Scientist: The target is a BrxA/BrxB family bacilliredoxin from Rhodohalobacter: MQFGFGVGPDTSWMREELTDLGVEELKTPEDVDRIMKEYNQGTMLMVINSVCGCAAGNARPAVGLSLEKAENKPNHMVTVFAGQDKEATARAREYFSEYPPSSPAFAFFVDGEIKAMIPRHRIEGRTKEEVAEDLLMVYNAFSGEDAE

The starting design is a 94-residue minibinder: GVEGLKEEAEELLRELMGREDVDKTELRDDLDVAALALYQNTDSEEVKRKAMRVIMHPGGMESHLEHMLELVDEAAKNGEEEFFEFLLKLLRQH

Structure prediction before any mutation:
Amino acid sequence: MQFGFGVGPDTSWMREELTDLGVEELKTPEDVDRIMKEYNQGTMLMVINSVCGCAAGNARPAVGLSLEKAENKPNHMVTVFAGQDKEATARAREYFSEYPPSSPAFAFFVDGEIKAMIPRHRIEGRTKEEVAEDLLMVYNAFSGEDAE
Amino acid sequence: GVEGLKEEAEELLRELMGREDVDKTELRDDLDVAALALYQNTDSEEVKRKAMRVIMHPGGMESHLEHMLELVDEAAKNGEEEFFEFLLKLLRQH
């Protein structure tokens, strides 16, 4: 397989780290619109993926760790890839436009409404275990009757 | 040539960083993508090291730009013309 400047870098492994966990990749604005409509009930984790070091060392590994420990897993898990799937990422950000753009980041929706955002500055400089604990707190805060 | 492309890229980088209407998160995403592409396509160990410093940089936009400018200098010394064409393509989208 040849990757060059014309097609951009090879980022397939960065996608696979999430899709191997069952996270659904959204590559077009139409994918985003469809998913926001289809997953408008229950909880949804959206991962804002990135090629940067803190995505590789912290954000993506934290998703895996959080799922290993979660008592209250998100009902749905999706991702957009900032800098790679630019139109999908821009469209996703319109659904949480009250937050500044951030990558990597986690956006958490309940019943189709944005309820929490973990931005880059809460990911970089922290361990994957610390980021996973933040994810677990978000999952638990919006689970079942406690979410009300 | 490479030096002309380098000067154009540096000028545009500084312009975009100074503009309030530019989404700096999207710009940083593009700079990291360009650095990764260079990392994957160069035989120069020094270019690879500087590309990785950009991608792995934990700090804010200004210090990230400083690392990016160092990479741009090293890439020019290494004759990375295709990198500059790719970088300019990304920068011109902003």
């Amino acid at each position: 397989m040849q990757f060059g400047f014309g097609v951009g870098p090879d980022t397939s492994w960065m996608r696979e780290e999430l899709t191997d966990l069952g996270v659904e990749e959204l590559k077009t604005p139409e994918d985003v619109d469809r998913i926001m409509k289809e997953y408008n009930q229950g909880t949804m984790l959206m991962v804002i993926n990135s090629v940067c070091g803190c995505a590789a060392g912290n954000a993506r590994p934290a998703v895996g760790l959080s799922l290993e420990k979660a008592e209250n897993k998100p009902n749905h898990m999706v991702t957009v890839f900032a800098g790679q799937d630019k139109e999908a990422t821009a469209r996703a950000r319109e659904y949480f436009s009250e937050y500044p753009p951030s990558s990597p980041a986690f956006a958490f929706f309940v019943d189709g409404e944005i309820k929490a955002m973990i931005p880059r500055h809460r990911i970089e400089g922290r361990t994957k275990e610390e980021v996973a604990e933040d994810l677990l707190m978000v999952y638990n805060a919006f689970s079942g009757e406690d979410a009300e | 040539g490479v030096e002309g492309l380098k000067e154009e890229a540096e000028e545009l980088l500084r312009e975009l960083m100074g503009r309030e209407d530019v989404d700096k998160t999207e710009l940083r995403d593009d700079l990291d993508v360009a650095a990764l592409a260079l990392y994957q396509n160069t035989d120069s160990e020094e270019v690879k090291r500087k590309a990785m410093r950009v991608i792995m940089h934990p700090g804010g936009m200004e210090s990230h730009l400083e690392h990016m400018l160092e990479l741009v200098d090293e890439a020019a010394k290494n004759g990375e013309e295709e990198f500059f064409e790719f970088l300019l393509k990304l920068l011109r989208q902003h």

Where does it sit?

Colleague: Binder helix 2 lies across the target's F5, P9, V51 and K86, and helix 5 also covers F5. Helix 3 meets the target's C52 and G53. All structures and binding changes here are computed, not measured.

Scientist: The first round is D30→L. Binder D30, in helix 2, forms a salt bridge with target K86. Does predicted affinity rise or fall?

Colleague: It falls sharply. Leucine rests against K86 but cannot pair with its charge, the likely cause. Binder Q93 also loses its hydrogen bond to that lysine.

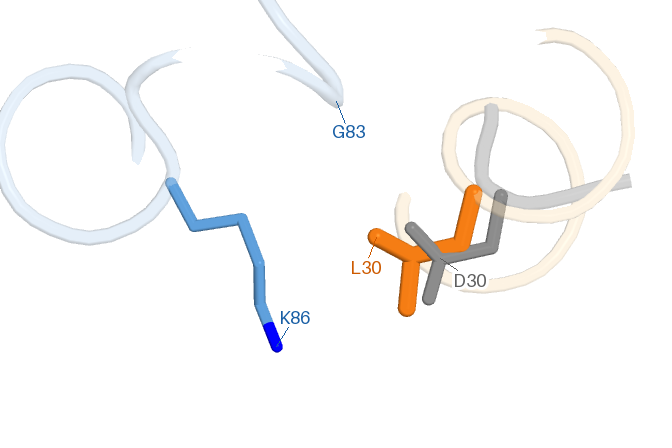
D30→L beside target G83 and K86, with the old side chain gray, the new one orange and target residues blue. Throughout, dashed lines are the polar contacts of just the one model drawn; the text counts only contacts that most of the models share.

Scientist: Binder F86, in helix 5, packs against target F5 and G8. Is F86→Y expected to be affinity-enhancing, affinity-reducing or neutral?

Colleague: Neutral. Tyrosine keeps both contacts, so the ring they share is probably what matters.

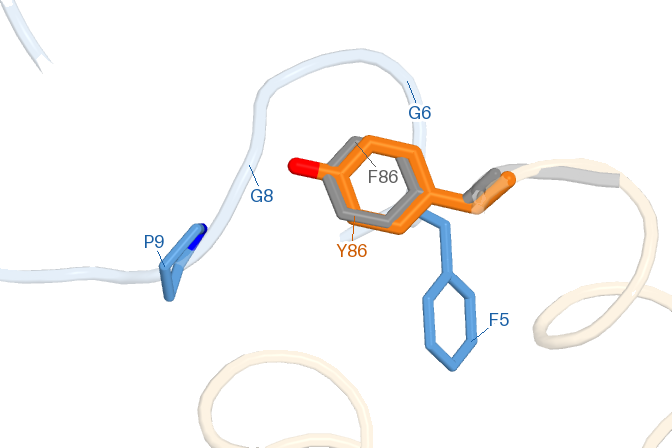
F86→Y with target F5, G6, G8 and P9.

Scientist: Binder V33, in helix 2, touches target P9, V51 and G83. What does V33→S do to the modelled interaction?

Colleague: Nothing notable. Serine keeps only the P9 contact but hydrogen-bonds to target Q84, which may offset the lost packing.

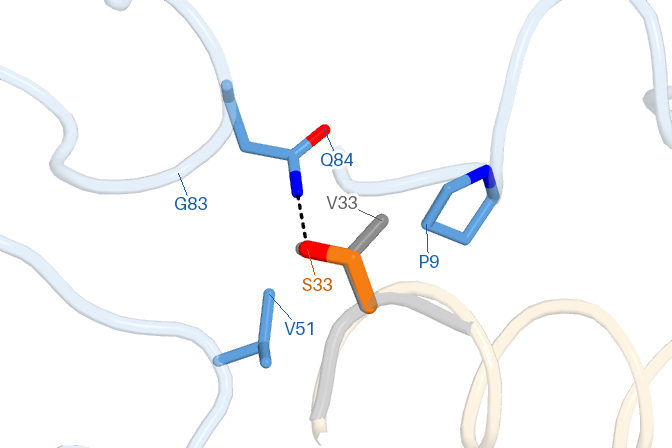
V33→S with target P9, V51, G83 and Q84.

Scientist: Binder T25, in helix 2, lies against target P101 and S102 and hydrogen-bonds to the P101 backbone. Is predicted binding tighter, looser or the same with T25→Y?

Colleague: Much looser. Tyrosine gives up those contacts and leans on target R120. Its ring is probably too bulky to sit where threonine fits against the loop.

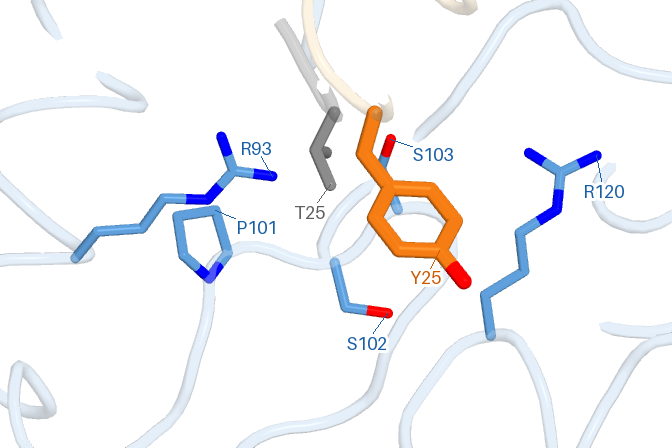
T25→Y with target R93, P101, S102, S103 and R120.

Scientist: Binder L36, also in helix 2, packs against target P9 and V51. Does L36→A leave computed binding increased, decreased or unchanged?

Colleague: Greatly decreased. The complex has no reliable predicted arrangement, so I can't describe new contacts. Alanine is presumably too short to cover that hydrophobic patch.

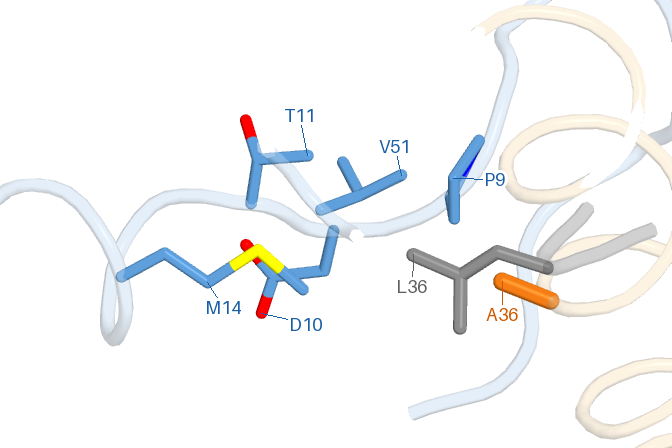
L36→A with target P9, D10, T11, M14 and V51.

Scientist: Binder Q93, in helix 5, hydrogen-bonds to target K86. Is predicted binding preserved with Q93→D?

Colleague: Essentially, yes. The shorter aspartate makes no lasting target contact, despite its complementary charge. That bond seems dispensable, which suggests D30→L suffers mainly from losing the salt bridge.

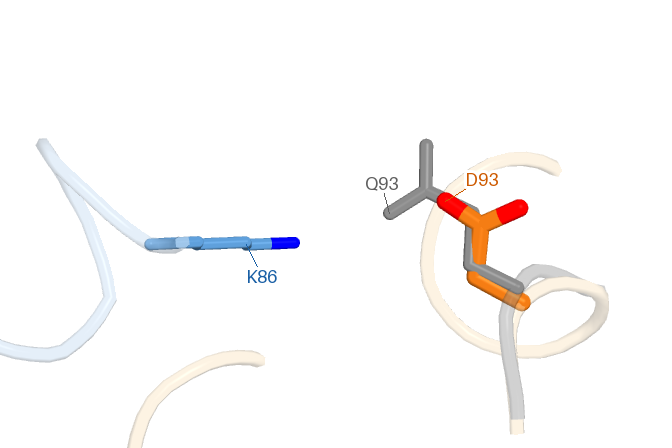
Q93→D with target K86.

Scientist: Binder P58, in the loop after helix 3, only grazes target E124. Does P58→E gain or lose affinity?

Colleague: It gains a great deal in the prediction, and becomes the best design so far. Glutamate packs against E124 and hydrogen-bonds to the backbone of target G125. Its reach and ability to accept a hydrogen bond may outweigh having another acid nearby, and removing proline may also free the loop.

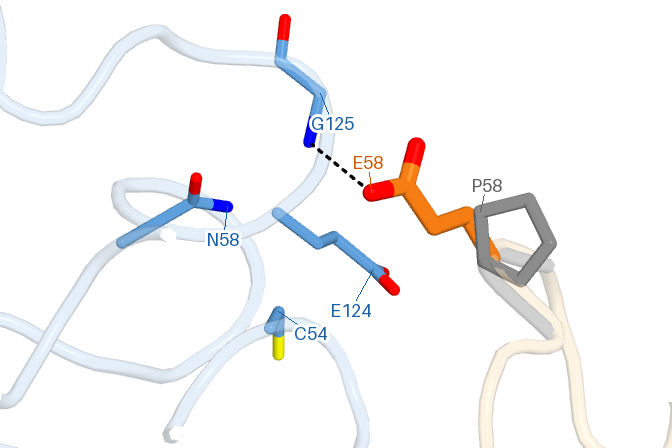
P58→E with target C54, N58, E124 and G125.

Scientist: With E58 carried forward, how would you classify G59→R? That binder loop glycine hardly touches target E124.

Colleague: Affinity-reducing, as modelled. Arginine also just brushes E124 and forms no salt bridge, while binder E58 adds a contact with target C54. The contacts don't explain the loss; perhaps the loop needs glycine's flexibility.

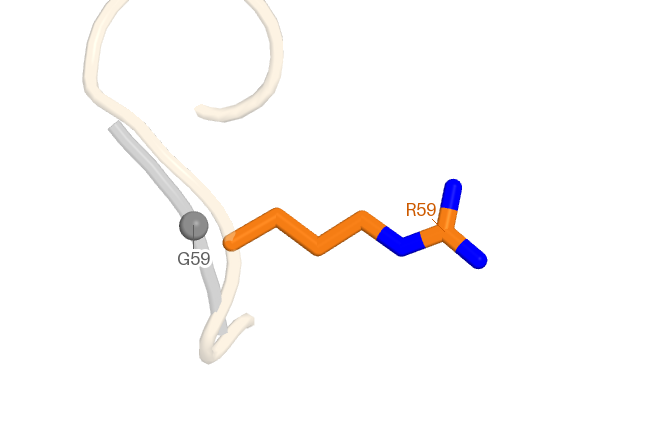
G59→R, with no target residue near enough to be drawn.

Scientist: What does F86→Y do alongside E58? The binder's phenylalanine still sits against target F5 and G8.

Colleague: The predicted interaction holds about level. Tyrosine again keeps both partners, and its hydroxyl appears to add nothing. F86 stays.

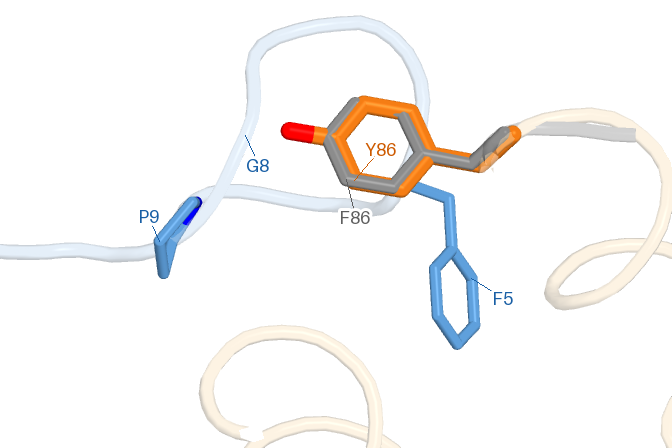
F86→Y in the E58 design, with target F5, G8 and P9.

Scientist: Binder D23, in a loop, rests on target P101. What is the verdict on D23→N?

Colleague: About the same computed binding. Asparagine only skims P101, so neither the charge nor close packing seems essential here.

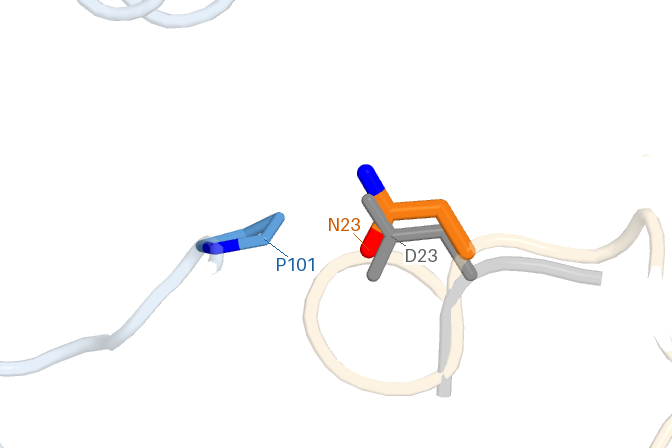
D23→N with target P101.

Scientist: Now take V33→S in the E58 design, where the binder's valine touches target P9, V51 and G83. Does predicted binding go up or down?

Colleague: It is practically unchanged. Serine loses all that packing and again bonds to target Q84, while binder D29 picks up target G83. Binder E58 loses its bond to G125, so these shifts may cancel, or that bond may not be the whole of E58's benefit. V33 stays.

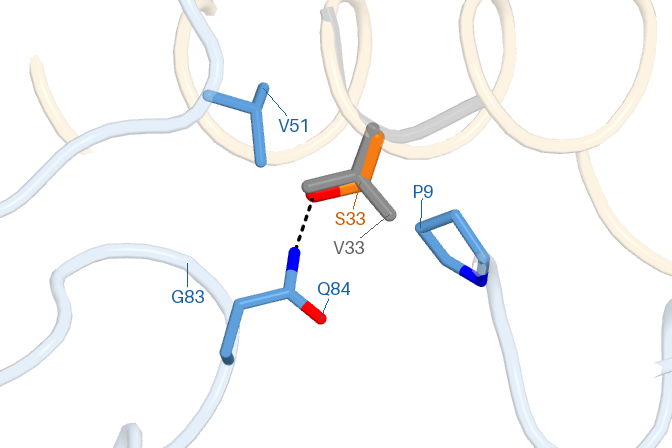
V33→S in the E58 design, with target P9, V51, G83 and Q84.

Scientist: Binder E58 lies against target E124 and bonds to the G125 backbone. Does E58→H preserve binding?

Colleague: No, it is predicted to be reduced. Histidine keeps the E124 contact but lacks the hydrogen bond, as proline does. That suggests a flexible carboxylate suits this spot better than either ring, though the previous round cautions against crediting the bond alone.

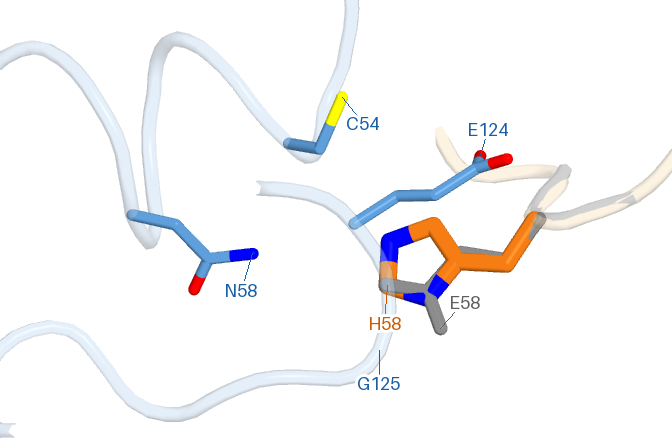
E58→H with target C54, N58, E124 and G125.

Scientist: Binder A37, in helix 2, packs against target F5 and P9. Does A37→T gain or lose predicted affinity against the best design so far?

Colleague: Neither. Threonine keeps those contacts and also reaches target G4 and G8. There seems to be room for a slightly larger residue, but touching more brings no clear benefit.

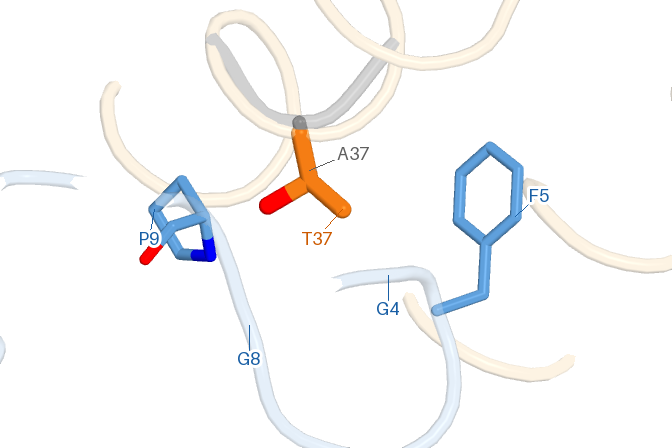
A37→T with target G4, F5, G8 and P9.

Scientist: Binder R53, in helix 3, has no consistent contact with the target. How would you classify R53→E?

Colleague: Affinity-enhancing in the prediction, and this becomes the best design so far. Glutamate makes no consistent contact either, but the backbone of binder G59 now hydrogen-bonds to target E124. The effect is probably indirect, with the charge reversal perhaps repositioning the loop.

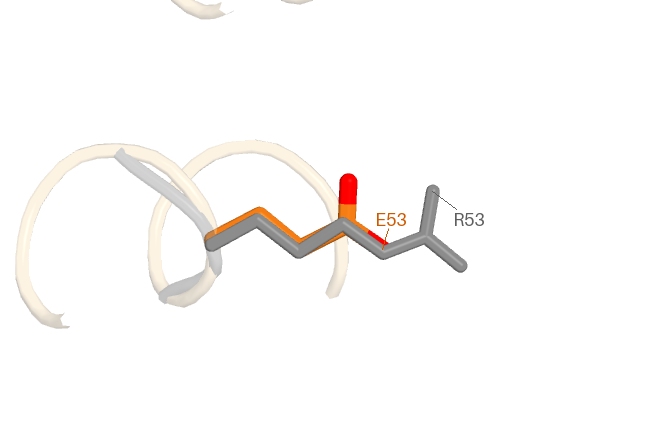
R53→E, with no target residue near enough to be drawn.

Scientist: Keeping E53 and E58, what does F83→M do? Binder F83, in helix 5, packs against target F5.

Colleague: The modelled interaction hardly changes. Methionine also meets F5, so a sizeable hydrophobic side chain seems sufficient without a ring.

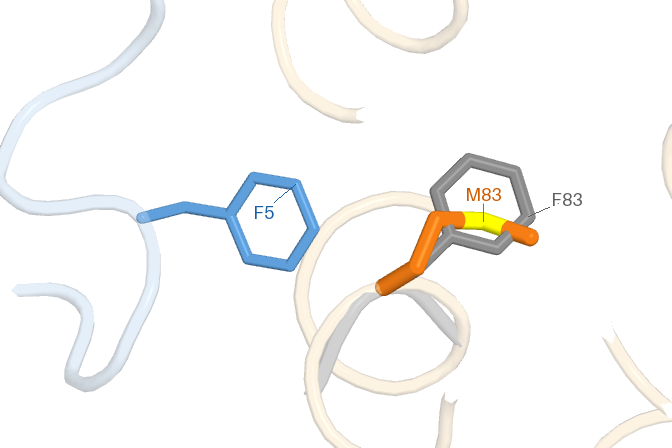
F83→M with target F5.

Scientist: Which design is best overall?

Colleague: The one with R53→E/P58→E, predicted to bind far better than the start, with a confidently modelled interface: GVEGLKEEAEELLRELMGREDVDKTELRDDLDVAALALYQNTDSEEVKRKAMEVIMHEGGMESHLEHMLELVDEAAKNGEEEFFEFLLKLLRQH

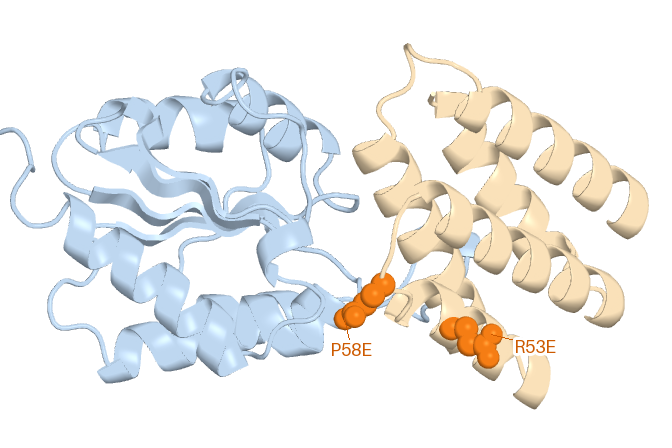
The whole final complex, with the target pale blue, the binder pale orange and the side chains changed by R53→E/P58→E as orange spheres.

Scientist: So what does this target want from a binder?

Colleague: The predictions favor keeping the anchors in binder helix 2: a small hydrogen-bonding residue like T25 against target P101, an acid like D30 for target K86, and a substantial hydrophobic residue like L36 over target P9 and V51. They also favor engaging target E124 and G125 through binder E58 and G59, apparently helped indirectly by E53.

Around target F5 there is more freedom: binder position 37 takes alanine or threonine, 83 phenylalanine or methionine, and 86 phenylalanine or tyrosine. Binder positions 23, 33 and 93 also tolerate the polar substitutions tried, without gain. On these predictions, avoid a bulky ring at binder position 25, trading the acid at 30 for a hydrophobe, trimming 36 to alanine, proline or histidine at 58, and arginine at 53 or 59.